# Mutating a minibinder against a STAS/SEC14 domain-containing protein

The target, a STAS/SEC14 domain-containing protein from Georgfuchsia toluolica: MRAQPYHSGLSHSPEEKFQRTYYSEIVGYPTEKVTMSLSLRLEVRKTYLYAMVDGVFTLPEADRLFVRILDSCLEQGQSKVLVDYRSIRGSPPTTDVFLYGKFIALAYSSFAVKGLPPVKFAYVGNPPFASPHGVAEAAAVSRALDLFVTTDFDEALEWLGIAAPKAAK

The starting 71-residue minibinder: SIQDLLRRASDALIKLMTGEYVSERERETYRSFYEDLKRRKRAIEENPGLSKSRRLYKVLKAMIETFEENL

The two are predicted to dock like this:
């Protein structure tokens, strides 16, 4: 007898691919592999927050990772963020990339209402995500998020107003 | 204003790309956003000192290209 497709309504937490506690109250319960296609590593550096994203792009997970970045900024008073997504994989449709750009601008506005000070964001990635389309950048900037997207790490630092180290660094 | 144009153009592009129904009147309005974006991009190209923001130029270019694929 394999696991039931549905728990009989009292399981609170966890978690199989059909885990039910989240789904009945807040969200479908996570399975670690399904909900963790993207990972985020935050490093507090001297003059900015470094946020490295790795894995396969999905819109819901990318959205959630950005909220985690905002939480860090609010908690720690950070005003300059470099999001490094050069390792991200996937081929999302252009609409998902536009929707991501819209989401991050709206999420920032929501946190600004809670007292988050102005934050500058620089995203560093590889084609096609940081490609000449600039689609996420366009969607976010159209809603006043202070965002810059580039393929060049030093250009991102320059945008943030941080003295760029020599290329050898 | 440029910010208002960008916001409206972005919303228009999302609607076009998601395949939602777009009336002929809406399509004409969206075409006007596209033409305005092109005019502003051309103004930057003809007067490089008018705007020194590389970001604005990239944004205009990206939106124009997306309209060309979906309008």
């Amino acid at each position: 007898m394999r696991a039931q497709p549905y728990h009989s309504g009292l399981s609170h937490s966890p978690e199989e691919k059909f885990q039910r506690t989240y789904y009945s109250e807040i969200v479908g319960y996570p399975t670690e592999k399904v909900t963790m296609s993207l990972s985020l590593r935050l490093e507090v550096r001297k003059t900015y927050l470094y946020a490295m994203v790795d894995g396969v792009f999905t819109l819901p997970e990318a959205d959630r990772l950005f909220v985690r970045i905002l939480d860090s900024c609010l908690e720690q008073g950070q005003s300059k963020v470099l999001v490094d997504y050069r390792s991200i994989r996937g081929s999302p449709p252009t609409t998902d990339v536009f929707l991501y750009g819209k989401f991050i601008a709206l999420a920032y506005s929501s946190f600004a209402v809670k007292g988050l000070p102005p934050v500058k964001f620089a995203y560093v990635g590889n084609p096609p995500f940081a490609s000449p389309h600039g689609v996420a950048e366009a969607a976010a900037v159209s809603r006043a998020l202070d965002l810059f997207v580039t393929t060049d790490f030093d250009e991102a630092l320059e945008w943030l107003g941080i003295a760029a180290p020599k290329a050898a660094k | 204003s440029i910010q208002d144009l960008l916001r409206r153009a972005s919303d228009a592009l999302i609607k076009l790309m998601t395949g939602e129904y777009v009336s002929e009147r809406e399509r004409e309005t969206y075409r006007s956003f596209y033409e305005d974006l092109k005019r502003r991009k051309r103004a930057i190209e003809e007067n490089p000192g008018l705007s020194k923001s590389r970001r604005l130029y990239k944004v205009l270019k990206a939106m124009i290209e997306t309209f060309e694929e979906n309008l």

The binder's first and third helices lie against a largely helical site. One part of this target surface holds Thr94, Thr95, Phe98, Leu99 and Lys102. Another runs from His133 to Arg143, with Asp146 and the strand from Leu147 to Val149 alongside.

All structures and outcomes here are computed, and none has been checked by experiment. Each mutant is compared with the baseline, the best design up to that point.

## L6H

Binder Leu6, in helix 1, rests against target Ser142. Replacing it with histidine is predicted to make binding far worse. His6 still touches Ser142, while binder Arg55 loses target Phe148 and Asp11 gains a salt bridge to target Lys102. A rigid, polar ring may fit less well than leucine.

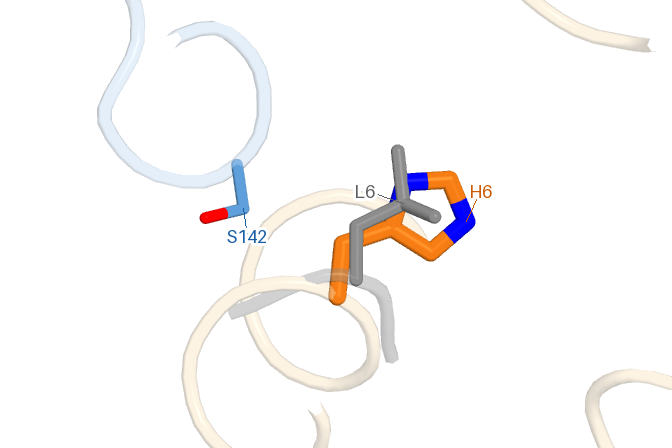
L6H beside target Ser142, with the old side chain in gray, the new one in orange and target residues in blue. The close-ups each come from a single predicted structure, whose polar contacts are dashed; the discussion ignores those that don't recur across predictions.

## M17V

Binder Met17, in helix 1, spans target Thr94, Thr95 and Phe98. The valine mutant is inferior by the score. Val17 reaches only Thr95, which suggests that methionine's long, flexible side chain is needed to cover this patch.

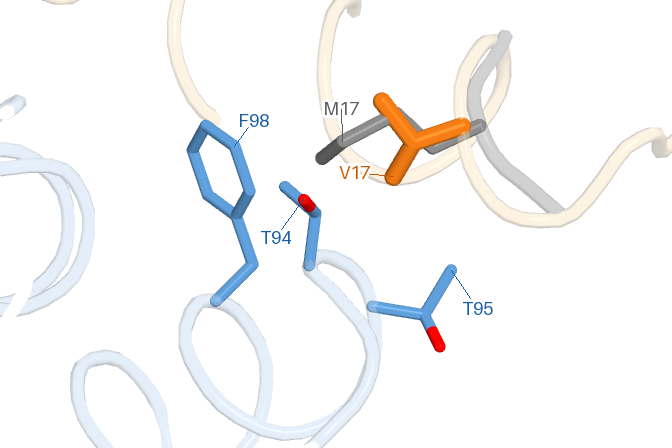
M17V with target Thr94, Thr95 and Phe98.

## I14V

Binder Ile14, in helix 1, packs against target Phe98, Leu99 and Lys102. Shortening it to valine is predicted to improve binding, and this mutant becomes the baseline. Val14 retains Phe98, while some helix 3 packing disappears. The smaller residue may let helix 1 settle more comfortably, but the contacts alone do not explain the gain.

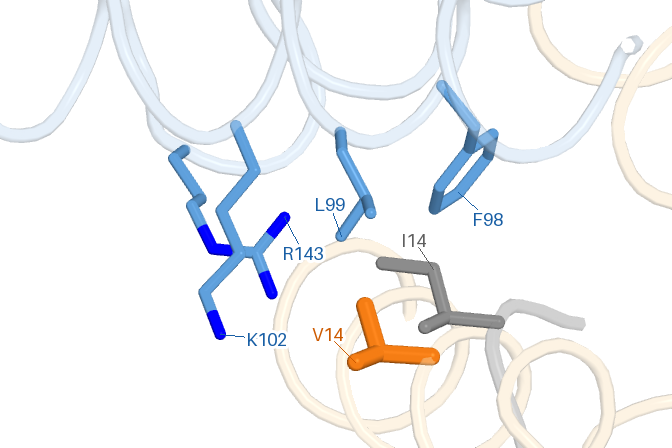
I14V with target Phe98, Leu99, Lys102 and Arg143.

## V59I

Binder Val59, in helix 3, sits on target Ala138 and Val141. Isoleucine here is expected to hurt considerably. Ile59 touches Glu137 and Ala138, and both it and binder Arg55 lose target Val141. The added methylene may disturb a close fit between the helices.

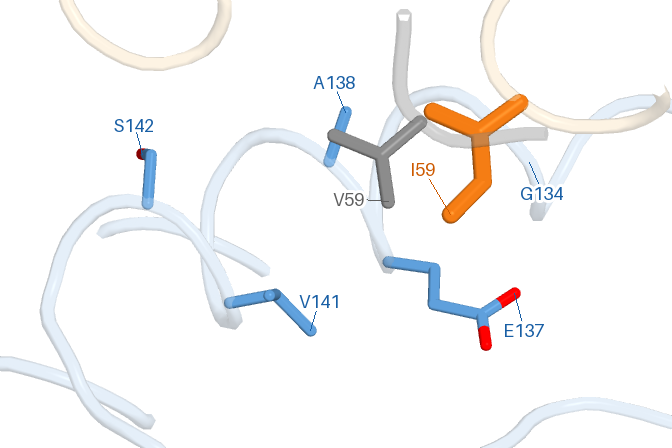
V59I among target Glu137, Ala138 and Val141.

## V59W

The same binder valine, over target Ala138 and Val141, now becomes tryptophan. This mutant is predicted to bind worse. Trp59 keeps those partners, adds Gly134 and hydrogen-bonds to Glu137, but binder Leu6 loses target Ser142 and Arg54 loses its salt bridge to target Glu155. Both replacements seem to disturb valine's fit, although size cannot be the whole explanation, since isoleucine fares worse.

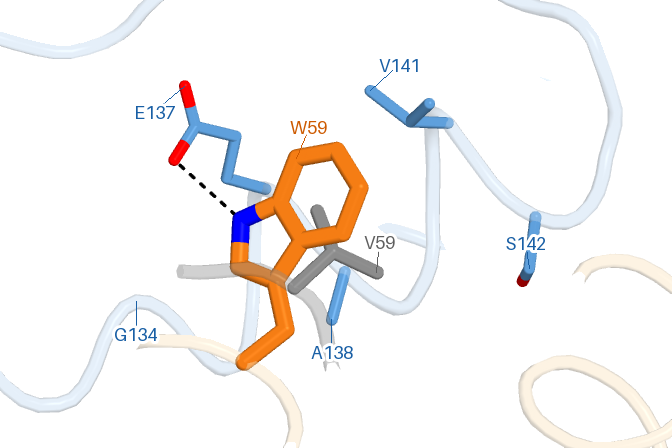
V59W with target Gly134, Glu137, Ala138 and Val141.

## T18K

Binder Thr18, in helix 1, only grazes target Thr95. A lysine in its place is predicted to be strongly deleterious. Lys18 brushes Thr95 and Leu99 without forming a salt bridge. An unpaired charge near leucine could be costly, though such light contacts say little about so large a loss.

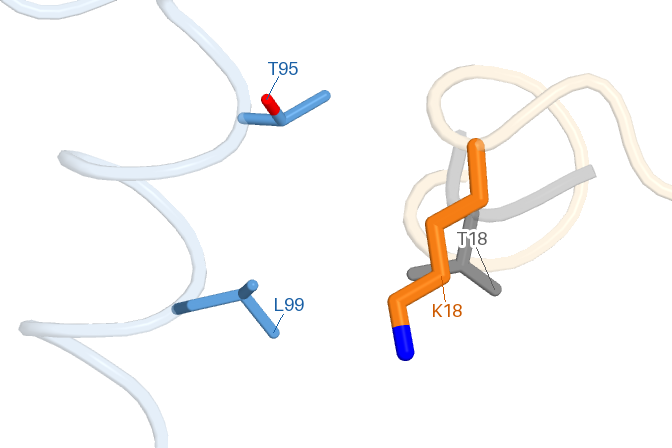
T18K near target Thr95 and Leu99.

## K58L

Binder Lys58, in helix 3, forms a salt bridge with target Glu137 and a hydrogen bond to the backbone of Val149. With leucine substituted, the design is far inferior by the score, and no reliable binding pose emerges. Leucine can make neither interaction, so the lost amino group is the likely cause.

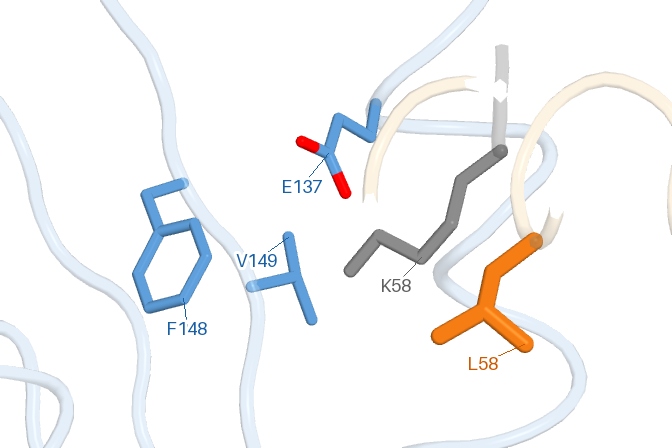
K58L with target Glu137, Phe148 and Val149.

## A62V

Binder Ala62, in helix 3, contacts target His133 in the baseline. Enlarging it to valine is expected to help, and the mutation joins I14V in the baseline. Val62 packs against His133, Gly134, Val135 and Ala138, while neighboring Met63 gains target Phe98 and Ala138. The added methyl groups probably fill spare room, outweighing the loss of binder Arg54's salt bridge to target Glu155.

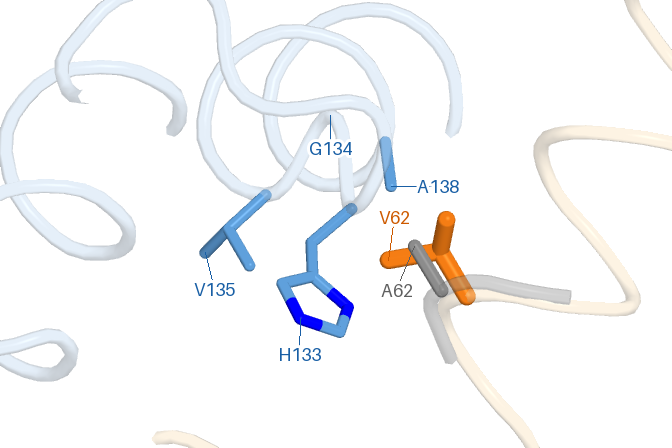
A62V with target His133, Gly134, Val135 and Ala138.

## M63F

Binder Met63, in helix 3, now lies against target Phe98 and Ala138. The phenylalanine mutant is predicted to bind far worse. Phe63 has the same partners, but binder Gln3 loses target Ala144 and Val14 loses target Leu99. The stiff ring may displace helix 1 where methionine can bend to fit.

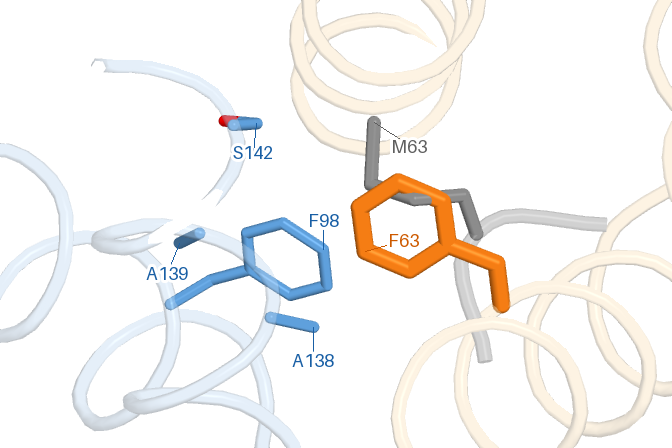
M63F with target Phe98, Ala138, Ala139 and Ser142.

## L6F

Binder Leu6, still against target Ser142, is exchanged for phenylalanine. The change is expected to hurt badly, and the complex cannot be modelled with confidence. As the ring is nonpolar, the result suggests that hydrophobicity alone is not enough here.

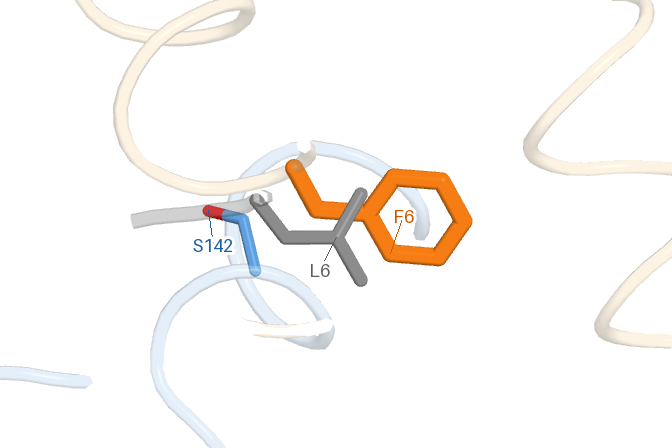
L6F beside target Ser142.

## D11A

Binder Asp11, in helix 1, pairs with target Arg143 in a salt bridge. Its truncation to alanine is predicted to be highly deleterious, leaving no dependable pose. Alanine suits a helix well, so the loss probably reflects the missing carboxylate.

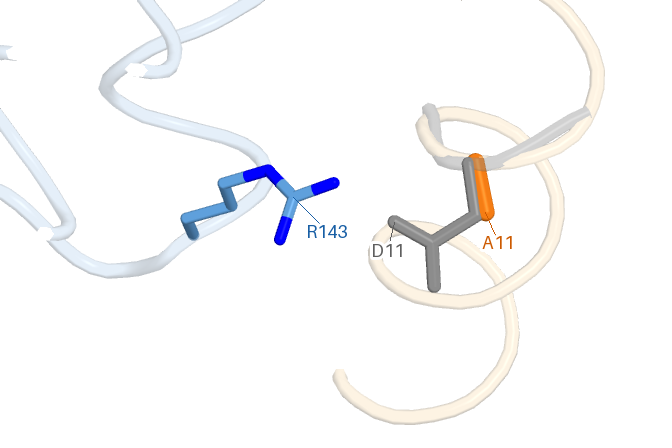
D11A near target Arg143, with the mutant laid onto the earlier design's pose.

## S10P

Binder Ser10, in the middle of helix 1, lightly touches target Phe98, Ala139, Ser142 and Arg143. The proline mutant is far inferior by the score, and its placement on the target is uncertain. Proline lacks the backbone NH that a helix uses for hydrogen bonding, and may distort this closely apposed stretch.

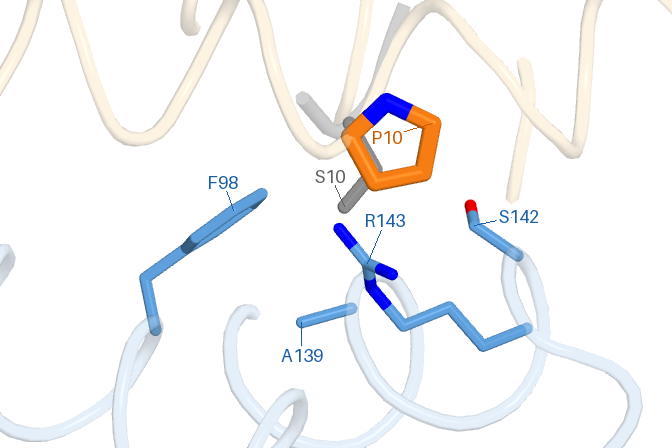
S10P near target Phe98, Ala139, Ser142 and Arg143, with the mutant laid onto the earlier design's pose.

## L6Y

Tyrosine takes the place of binder Leu6 against target Ser142. Binding is predicted to be worse. Tyr6 keeps that contact and binder Ser10 gains a hydrogen bond to Ser142, but Gln3 loses its bond to the target's Val141 backbone. Packing on target Leu99 and Phe98 also thins, suggesting that the ring shifts the binder.

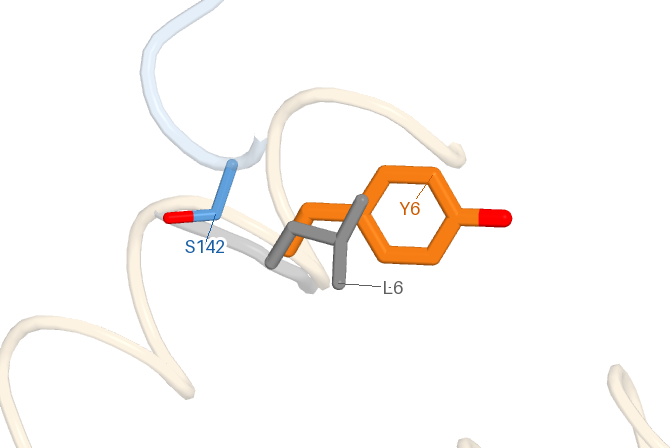
L6Y beside target Ser142.

## R55K

Binder Arg55, in helix 3, forms a salt bridge with target Asp146 and a hydrogen bond to the Leu147 backbone. Lysine is predicted to be roughly neutral, so the baseline keeps arginine. Lys55 preserves the backbone bond and trades the salt bridge for packing on Val141. Either long, basic side chain appears adequate.

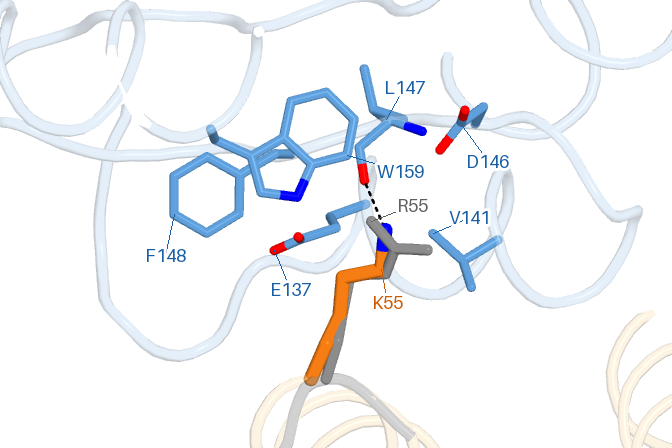
R55K with target Val141, Asp146 and Leu147.

## L6S

Binder Leu6, which packs on target Ser142, is reduced to serine. This mutant is inferior by the score. Ser6 still touches Ser142, but binder Gln3 loses its bond to the target's Val141 backbone, and Met63 moves from target Phe98 and Ala138 to Ser142. Leucine may act as a spacer that sets how the helices sit.

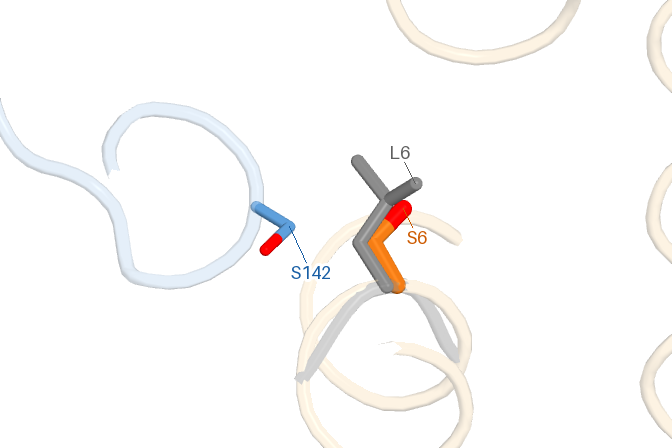
L6S beside target Ser142, with the old binder laid onto the new pose.

## L6V

Valine replaces binder Leu6 at its contact with target Ser142. The mutant is predicted to bind much worse, and no trustworthy pose is found. Valine is shorter and branches next to the backbone. Since larger, smaller, polar and nonpolar replacements all fall short, leucine's particular shape seems to matter.

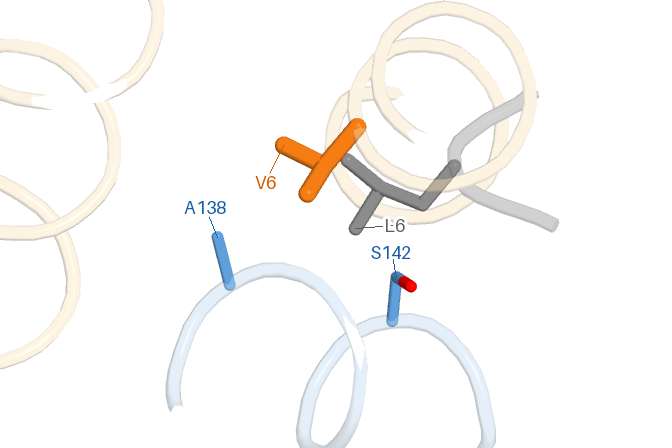
L6V with target Ala138 and Ser142.

## S10Y

Binder Ser10, in glancing contact with target Phe98, Ala139, Ser142 and Arg143, becomes tyrosine. This is expected to hurt greatly. Tyr10 packs against Phe98, Lys102, Val135, Ala138 and Ala139 and hydrogen-bonds to the Phe98 backbone. However, binder Gln3 loses target Ala144 and its bond to the Ser142 backbone, and Val14 loses target Leu99. Like proline, though through bulk, tyrosine probably upsets the seating of helix 1.

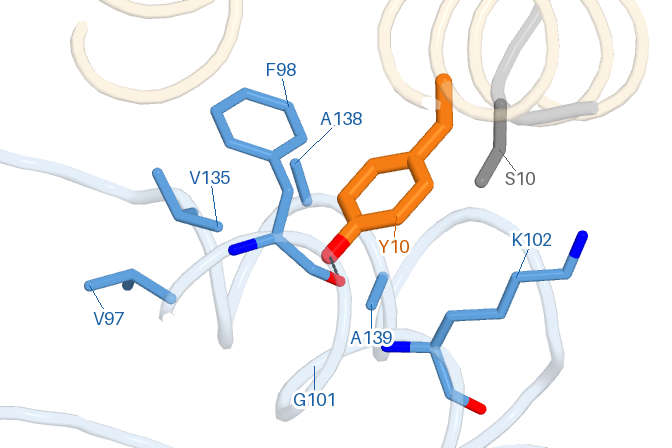
S10Y among target Phe98, Lys102, Val135, Ala138 and Ala139.

## T66L

Binder Thr66, in helix 3, has no consistent contact with the target in the baseline. Leucine here is predicted to be beneficial, and the mutation is kept. Leu66 reaches target Phe98, while binder Met63 shifts from Phe98 and Ala138 to Ser142, and Met17 gains a backbone hydrogen bond to target Thr95. The longer nonpolar side chain probably helps bury the aromatic ring.

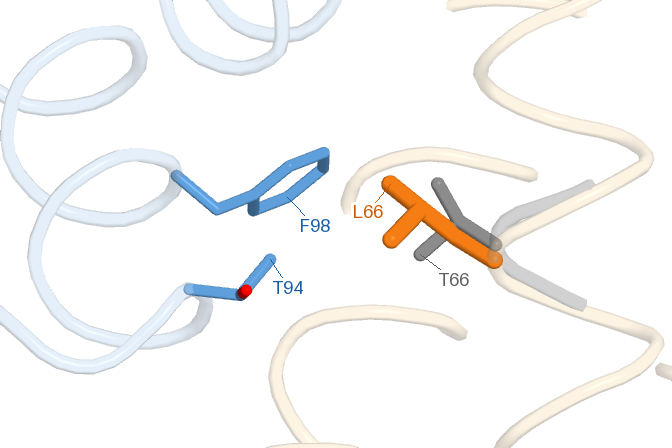
T66L with target Thr94 and Phe98.

## The final design: I14V + A62V + T66L

The best design overall carries these three mutations. It is predicted to bind far better than the starting design, with a confidently modelled interface.

Its sequence: SIQDLLRRASDALVKLMTGEYVSERERETYRSFYEDLKRRKRAIEENPGLSKSRRLYKVLKVMIELFEENL

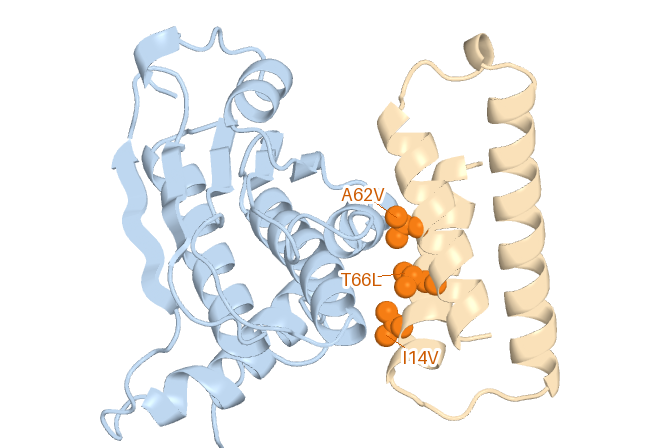
The final complex, with the target in pale blue, the binder in pale orange and the mutated side chains as orange spheres.

## What this target wants from a binder

The predictions favor nonpolar cover for target Phe98, supplied by binder Leu13, Val14, Met17 and Leu66. Long side chains suit positions 17 and 66, whereas valine is preferred to isoleucine at 14. Against the target surface from His133 to Val141, they favor compact valines at 59 and 62. Beside target Ser142, they favor leucine at 6, a small serine at 10 and flexible methionine at 63.

Polar interactions flank this core. The predictions favor an acid at binder position 11 for target Arg143 and a lysine at 58 for target Glu137. Either arginine or lysine serves at 55, donating a hydrogen bond to the target's Leu147 backbone. Binder Gln3 bonds to the backbone of target Val141 and Ser142, and several inferior mutants loosen its hold, although it is never itself mutated.

The predictions disfavor aromatic rings at binder positions 6, 10, 59 and 63, proline within helix 1, lysine at 18, and removal of the charge at 11 or 58. They favor modest changes that fill spare room while leaving the rest of the interface seated.